# Nanobody variants against the DsbD N-terminal domain

The target is a thiol:disulfide interchange protein DsbD N-terminal domain-containing protein from Gammaproteobacteria.

Target sequence: MSPSLAPWVAALLLIPFGAAAADTSKVVLDPRVEAHSDGTRELVIDARIEPGWILYASDFEQPQIGPRAARVILAGGEQAQGTLRSVAPREGHGRSFAGEYRYTYFSERGQLRLPIAAGSTPVNGTLRAQVCFEESGLCELVQQEIAAR

Starting nanobody, numbered sequentially and not by an antibody scheme: EVQLVESGGGVVQPGGSLRLSCAASGFILYSYVMSWVRQAPGKGPEWVSSIGQLEDPTLYADSVKGRFTISRDNSKNTLYLQMNSLRPEDTALYYCARDNPLSSEPYTLETVLHSSQGTLVTVSS

Here is the predicted structure of the unmutated complex.
Amino acid sequence: MSPSLAPWVAALLLIPFGAAAADTSKVVLDPRVEAHSDGTRELVIDARIEPGWILYASDFEQPQIGPRAARVILAGGEQAQGTLRSVAPREGHGRSFAGEYRYTYFSERGQLRLPIAAGSTPVNGTLRAQVCFEESGLCELVQQEIAAR
Amino acid sequence: EVQLVESGGGVVQPGGSLRLSCAASGFILYSYVMSWVRQAPGKGPEWVSSIGQLEDPTLYADSVKGRFTISRDNSKNTLYLQMNSLRPEDTALYYCARDNPLSSEPYTLETVLHSSQGTLVTVSS
């Protein structure tokens, strides 16, 4: 049985792997830029989280195995002026056979803030984060492009 | 029906190798943190290794680093523990377990999903 599947394999190789699917069904993001009276500005990301799911926040020491803290990766030419901050996250404790850890998270709604350098809009970047279904511990990676205005 | 069924235990001389398998049914193994835990006669459970959800980060107890390798085959929904350079102190009943990192319950073999019987590894001359 020779390689008669070559046309189908070539088509499969053209499908973008992983880039589009990681970010869609459990969280909806609403990014914007807030300019402040002192001349500073922030990237603000509001999140709506599907009922029963949680979104890990940014304000915890990430364990080697376990929750992945939220990060924003700014596009080239954009400059962070601080660290990603979570607004009023909830605290959680996790225990696994590998050890105990603390984390922060959002349920239903969340907000992240990143101080950024002066510049134009939109501010482009990527949110990389993790959502989990609270009852089962089923997790998905979030990798979602943002264009904040 | 949610099950974990393990195999591959046996008797081996010091320095030998074994591969343990843990077949999962009723759930997708890739979506959970999975662990190997062992219990030597007369001792409490000892964590051996874990493999993370989604991206496959791995972590090992110091006593097994460099000798044991955790892995999984998602197409077969099966977790593995490759054990090389075995020592008498590796003698134990080995369990695979499914973690829930969001659970607030105490983490014991009685509170997590694990294989029902374990698989016995005996390392002796």

No experiment stands behind the structures or binding outcomes here; all are computed predictions.

## Around the target's Ile65 and Phe97

The predicted effect of G52N/Y107F on binding is positive. The binder's Gly52 only grazes target Ile65, whereas Asn52 rests against Ile65 and Gly66 and hydrogen-bonds to the Gly66 backbone. Binder Phe107 keeps the tyrosine's contacts with target Ser96 and Phe97 and adds Arg95. Elsewhere, binder Ser31 gains a hydrogen bond to target Cys139, and binder Glu55 a salt bridge to target Arg68. A short amide plausibly suits the exposed loop backbone, but the two mutations share the credit. This design becomes the parent sequence, the one to beat.

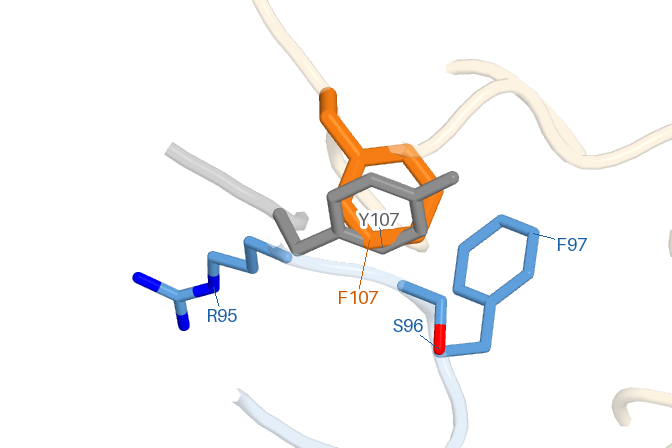
Y107F beside target Arg95, Ser96 and Phe97, with the old side chain gray, the new one orange and target residues blue. In every panel, a dashed line is a polar contact in that particular model; the discussion ignores those that don't recur across predictions.

The binder with L113D is predicted to be comparable to the parent sequence. Neither side chain makes steady contact with the target, which probably explains why a new charge matters so little. The mutation is set aside.

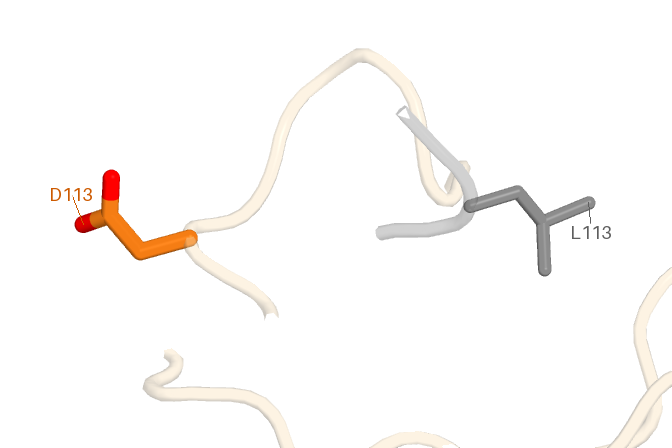
L113D, with the old binder laid onto the new pose and no target residue near enough to draw.

As far as predicted binding goes, S35T/I51V is detrimental. Binder residue 35 still touches target Phe97 and residue 51 still skims target Ile65, but the salt bridge to target Arg68 disappears. These contacts do not show which conservative change is responsible, and neither is kept.

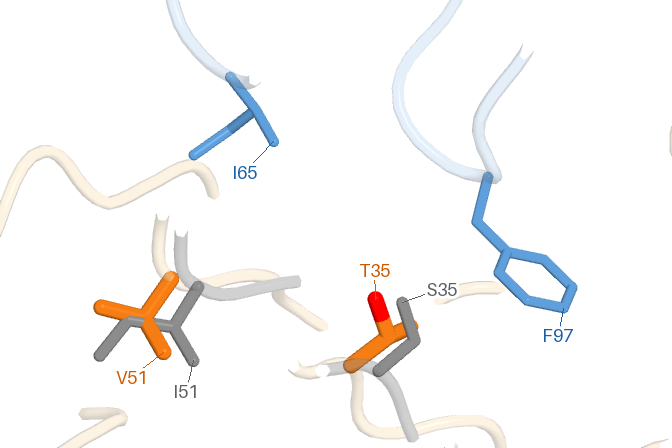
S35T/I51V with target Ile65 and Phe97.

The binder bearing N52Y/P57W/T108V is predicted to fall far short of the parent sequence. It cannot be placed reliably on the target, so its contacts are unknown. Binder Asn52 had supplied a hydrogen bond to target Gly66, and two large aromatic rings may crowd that loop, though T108V could also contribute.

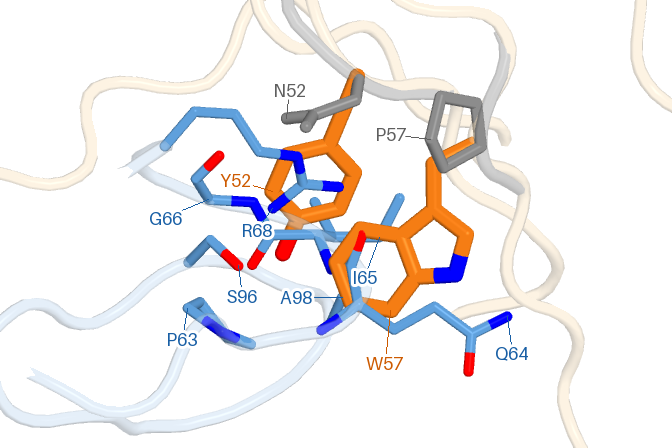
N52Y/P57W laid onto the parent's pose, near target Gln64, Ile65, Gly66 and Arg68.

## The binder's CDR3 loop and its surroundings

With N100L/F107Y/V112E, the modelled association with the target seems to deteriorate. In CDR3, the third binding loop, Asn100 had hydrogen-bonded to the backbone of target Glu135, Ser136 and Gly137, which a leucine side chain cannot do. Binder positions 107 and 112 both lose their hold on target Phe97. Tyr107 did reach that ring in the starting design, so its detachment here probably depends on the accompanying mutations. The parent stays.

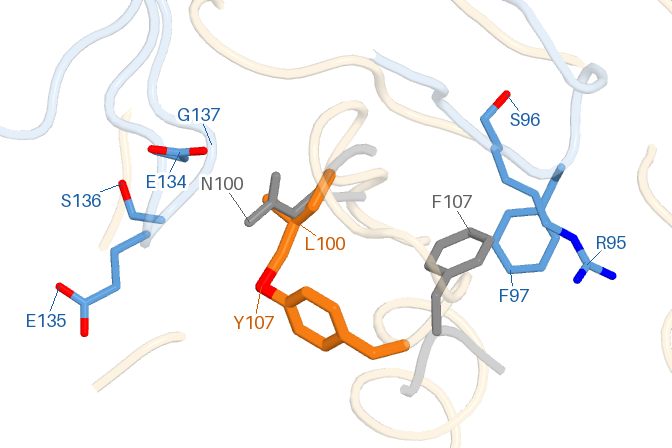
N100L/F107Y with target Arg95 to Phe97 and Glu134 to Gly137.

Under E55D/F107L/L113D, predicted binding is better. The binder's shorter Asp55 retains the salt bridge to target Arg68, and Leu107 still covers target Ser96 and Phe97, so that contact needs no aromatic ring. The backbone of binder Glu105 also gains a hydrogen bond to target Arg95. Since L113D alone is neutral, the benefit likely comes from one or both of the others. All three enter the parent sequence.

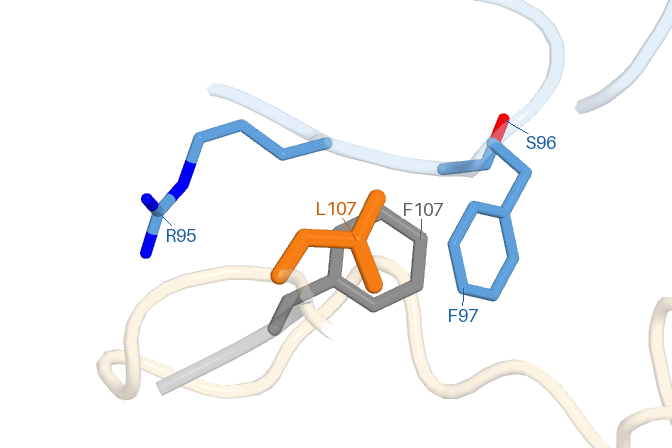
F107L with target Arg95, Ser96 and Phe97.

The effect of V33D/T58N/T108W on computed binding is strongly negative, and no trustworthy pose emerges. In the parent, binder Val33 lies against target Ile65, a greasy neighbour that would offer aspartate little in return for shedding water. The bulky tryptophan near target Phe97, or the change at binder Thr58, whose backbone bonds to target Gln64, may add to the damage.

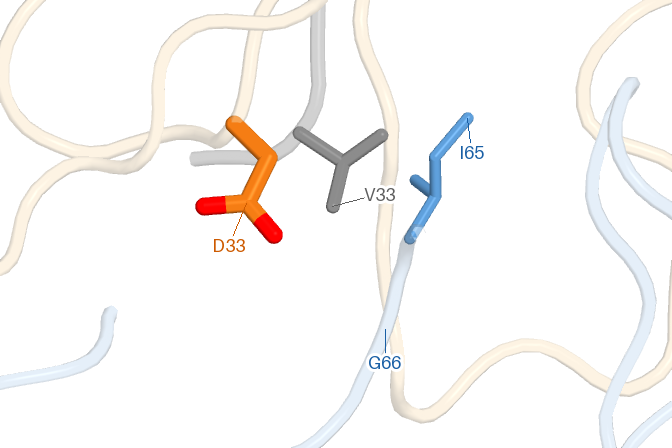
V33D with target Ile65 and Gly66.

With S104K, the design is a stronger predicted binder than the parent sequence. The backbone of binder Ser104 had hydrogen-bonded to target Arg95, while Lys104 merely brushes that residue. The contacts do not explain the gain. S104K is carried forward.

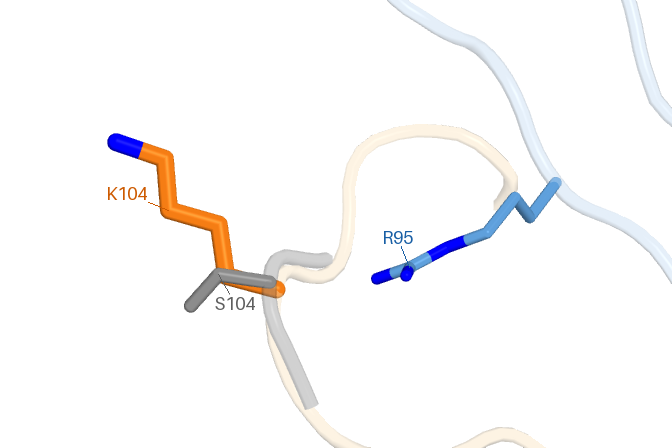
S104K with target Arg95.

For predicted binding, S31G/L107I is neutral. Binder Gly31 keeps the bond to target Cys139, which joins two backbones and needs no side chain. Binder Ile107 covers target Ser96 and Phe97 much as leucine does, and also reaches Arg95. The parent is unchanged.

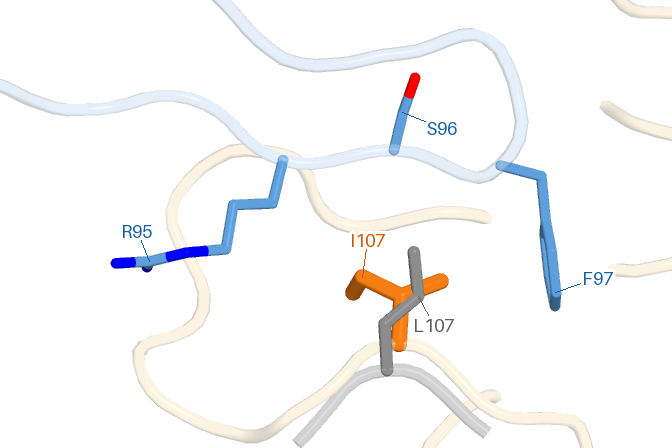
L107I with target Arg95, Ser96 and Phe97.

The design carrying S35T/L102V/S103Y greatly underperforms the parent sequence in the predictions, with no dependable placement on the target. Binder Leu102 had nestled among target Ile54, Tyr103, Cys132 and Glu134, and valine may be too short to fill that site. However, S103Y adds bulk next door and S35T has already appeared in a weaker design, so the cause remains open.

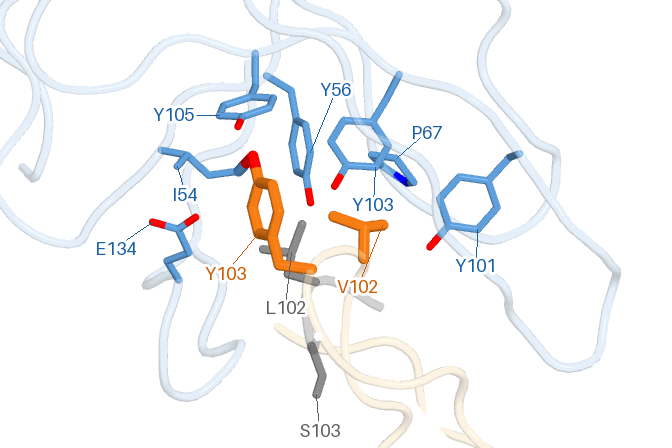
L102V/S103Y with target residues including Ile54, Tyr56, Tyr103 and Glu134.

## Along the target's Ser136 to Cys139

With Q53A, the modelled association seems to hold. Binder Gln53 leans on target Cys139 and alanine hardly reaches it, suggesting that this contact contributes little. The parent keeps glutamine.

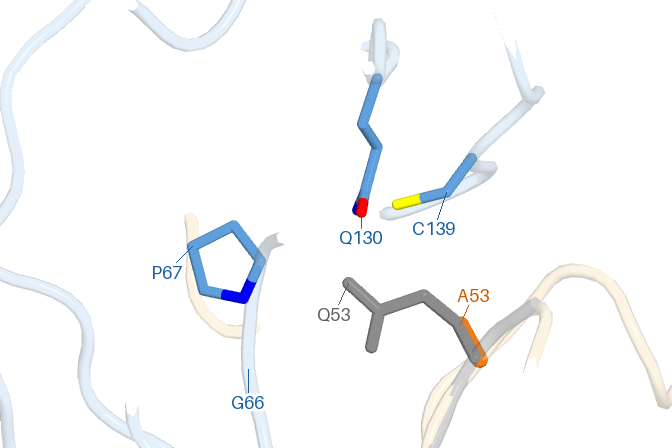
Q53A with target Gly66, Pro67, Gln130 and Cys139.

Under S31L/Y32F, binding is expected to be far worse. Binder Leu31 loses the backbone pairing with target Cys139, and Phe32 keeps target Gly137 and Leu138 but lets go of Ser136. Because glycine preserves the pairing, leucine's bulk may be pushing the chains apart. The missing tyrosine hydroxyl could matter too.

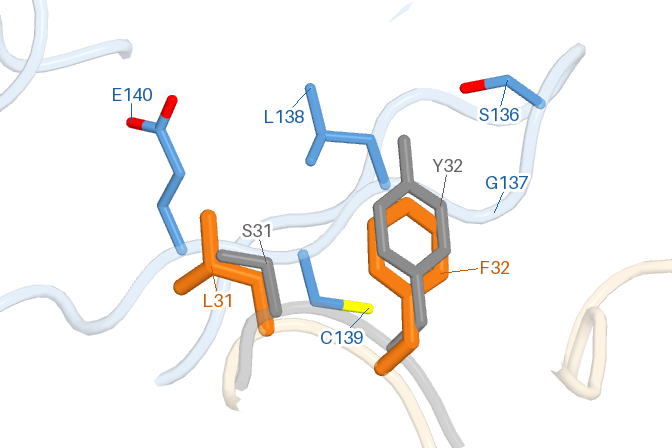
S31L/Y32F with target Ser136 to Glu140.

Y32F/V33E/I51T has a negative effect on predicted binding. Binder Phe32 again loses target Ser136, while Thr51 stays marginal. Binder Glu33 keeps touching target Ile65 and adds a hydrogen bond to Ser96. Meanwhile, binder Asp99 gains a salt bridge to target Arg95 but gives up its contact with Ser96 and its bond to the Phe97 backbone. The new polar contacts apparently fail to repay what is lost, and the parent stays.

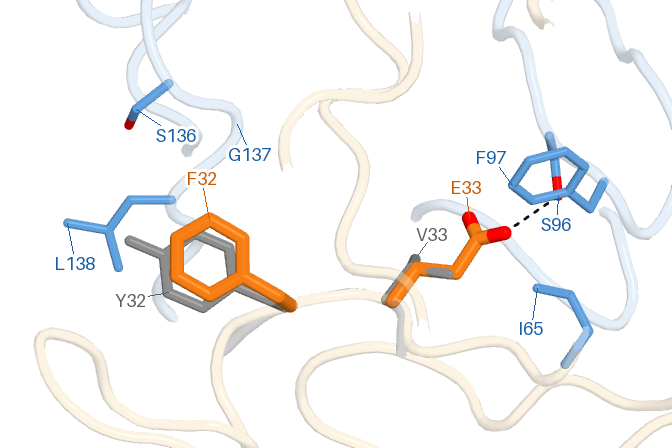
Y32F/V33E with target Ile65, Ser96, Phe97 and Ser136 to Leu138.

The design with S31N/N100H/P101I is a much weaker predicted binder than the parent sequence. Two backbone pairings vanish, those of binder 31 with target Cys139 and binder 101 with target Arg95. Binder His100 bonds to the backbone of target Ser136, where asparagine had reached Glu134, Glu135 and Gly137. Binder Ile101 finds target Tyr56 and Tyr101, seemingly too little compensation.

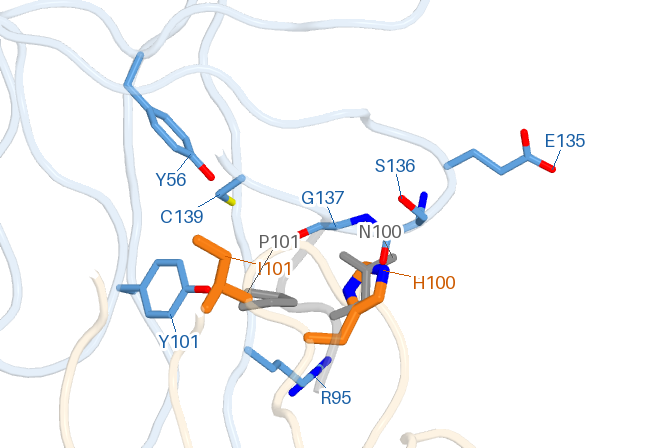
N100H/P101I with target residues including Tyr56, Arg95, Tyr101 and Ser136.

## Where CDR2 and CDR3 meet the target

As far as computed binding goes, S50L/D99N/L102N is severely detrimental, leaving no reliable pose. In the parent, binder Ser50 touches target Ile65, Asp99 bonds to the backbone of target Phe97, and Leu102 sits against target Ile54 and Tyr103. Added bulk, a lost charge or a polar amide in a largely hydrophobic site could each be responsible.

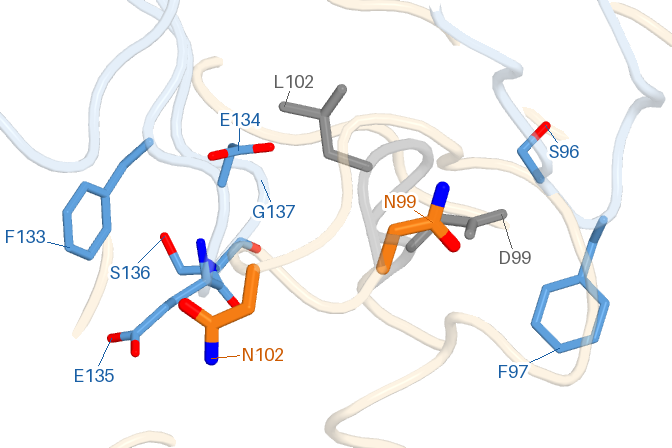
D99N/L102N laid onto the parent's pose, with target Ser96, Phe97 and Phe133 to Gly137.

The binder bearing V33L/Q53A/P57S is predicted to outperform the parent sequence. Its Leu33 keeps a hydrophobic contact with target Ile65, and Ser57 trades proline's contact with target Gln64 for a hydrogen bond to Arg68. Binder Leu59 picks up the Gln64 contact. Q53A alone is neutral, which points toward the larger hydrophobe, the new hydrogen bond or both. All three mutations are kept.

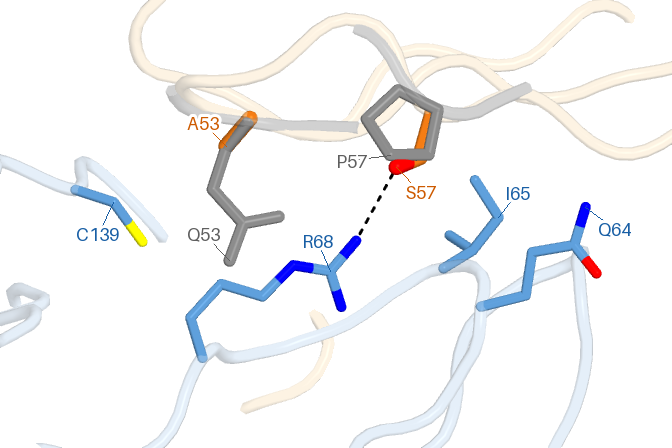
Q53A/P57S, with the old binder laid onto the new pose beside target Gln64, Ile65, Arg68 and Cys139.

With S31T/N100S/E105L, the modelled association seems to deteriorate sharply. Binder Thr31 preserves the pairing with target Cys139, and position 105 loses only a glancing contact with target Arg95. Binder Ser100, however, drops the bonds to the backbone of target Glu134 and Glu135, perhaps for lack of reach, and binder Pro101 loses its pairing with target Arg95. N100S is the likeliest cause, though it is not isolated. The parent stays.

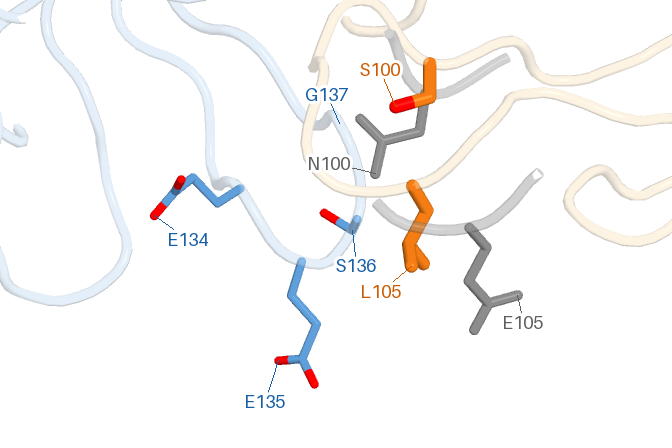
N100S/E105L with target Glu134 to Gly137.

## The interface as a whole

The best design carries V33L/G52N/Q53A/E55D/P57S/S104K/Y107L/L113D. It is predicted to bind far better than the starting nanobody, and its interface is modelled with confidence.

Its sequence: EVQLVESGGGVVQPGGSLRLSCAASGFILYSYLMSWVRQAPGKGPEWVSSINALDDSTLYADSVKGRFTISRDNSKNTLYLQMNSLRPEDTALYYCARDNPLSKEPLTLETVDHSSQGTLVTVSS

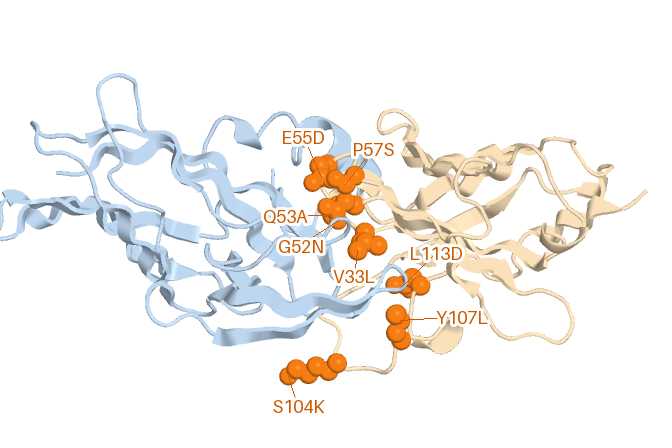
The whole final complex, with the target pale blue, the binder pale orange and side chains that differ from the start as orange spheres.

The predictions favor a binder that covers the target's hydrophobic patches. Target Phe97 is surrounded by binder Ser35, Val37, Trp47, Asp99, Val112 and a hydrophobe at 107, where leucine and isoleucine both appear to serve. Target Ile65 meets binder Leu33, Ser50, Asn52 and Leu59, while target Ile54 and Tyr103 receive binder Leu102.

They also favor short polar side chains that reach the target's backbone: binder Asn52 to Gly66, Asp99 to Phe97, and Asn100 to Glu134 and Glu135. A small residue at binder 31 and proline at 101 support backbone pairing, and binder Tyr32 lies along target Ser136 to Leu138. Target Arg68 is well served by an acid at binder 55 and serine at 57. Binder positions 53 and 113 tolerate the changes tried, and lysine at 104 helps for reasons the contacts leave unclear.

The predictions argue against replacing binder Tyr32, Ser35, Asn100 or Leu102, putting an acid at 33 or 112, or crowding 31, 52 and 57 with large side chains. Each of these warnings comes from mutations made in combination, so it is less certain for any single residue.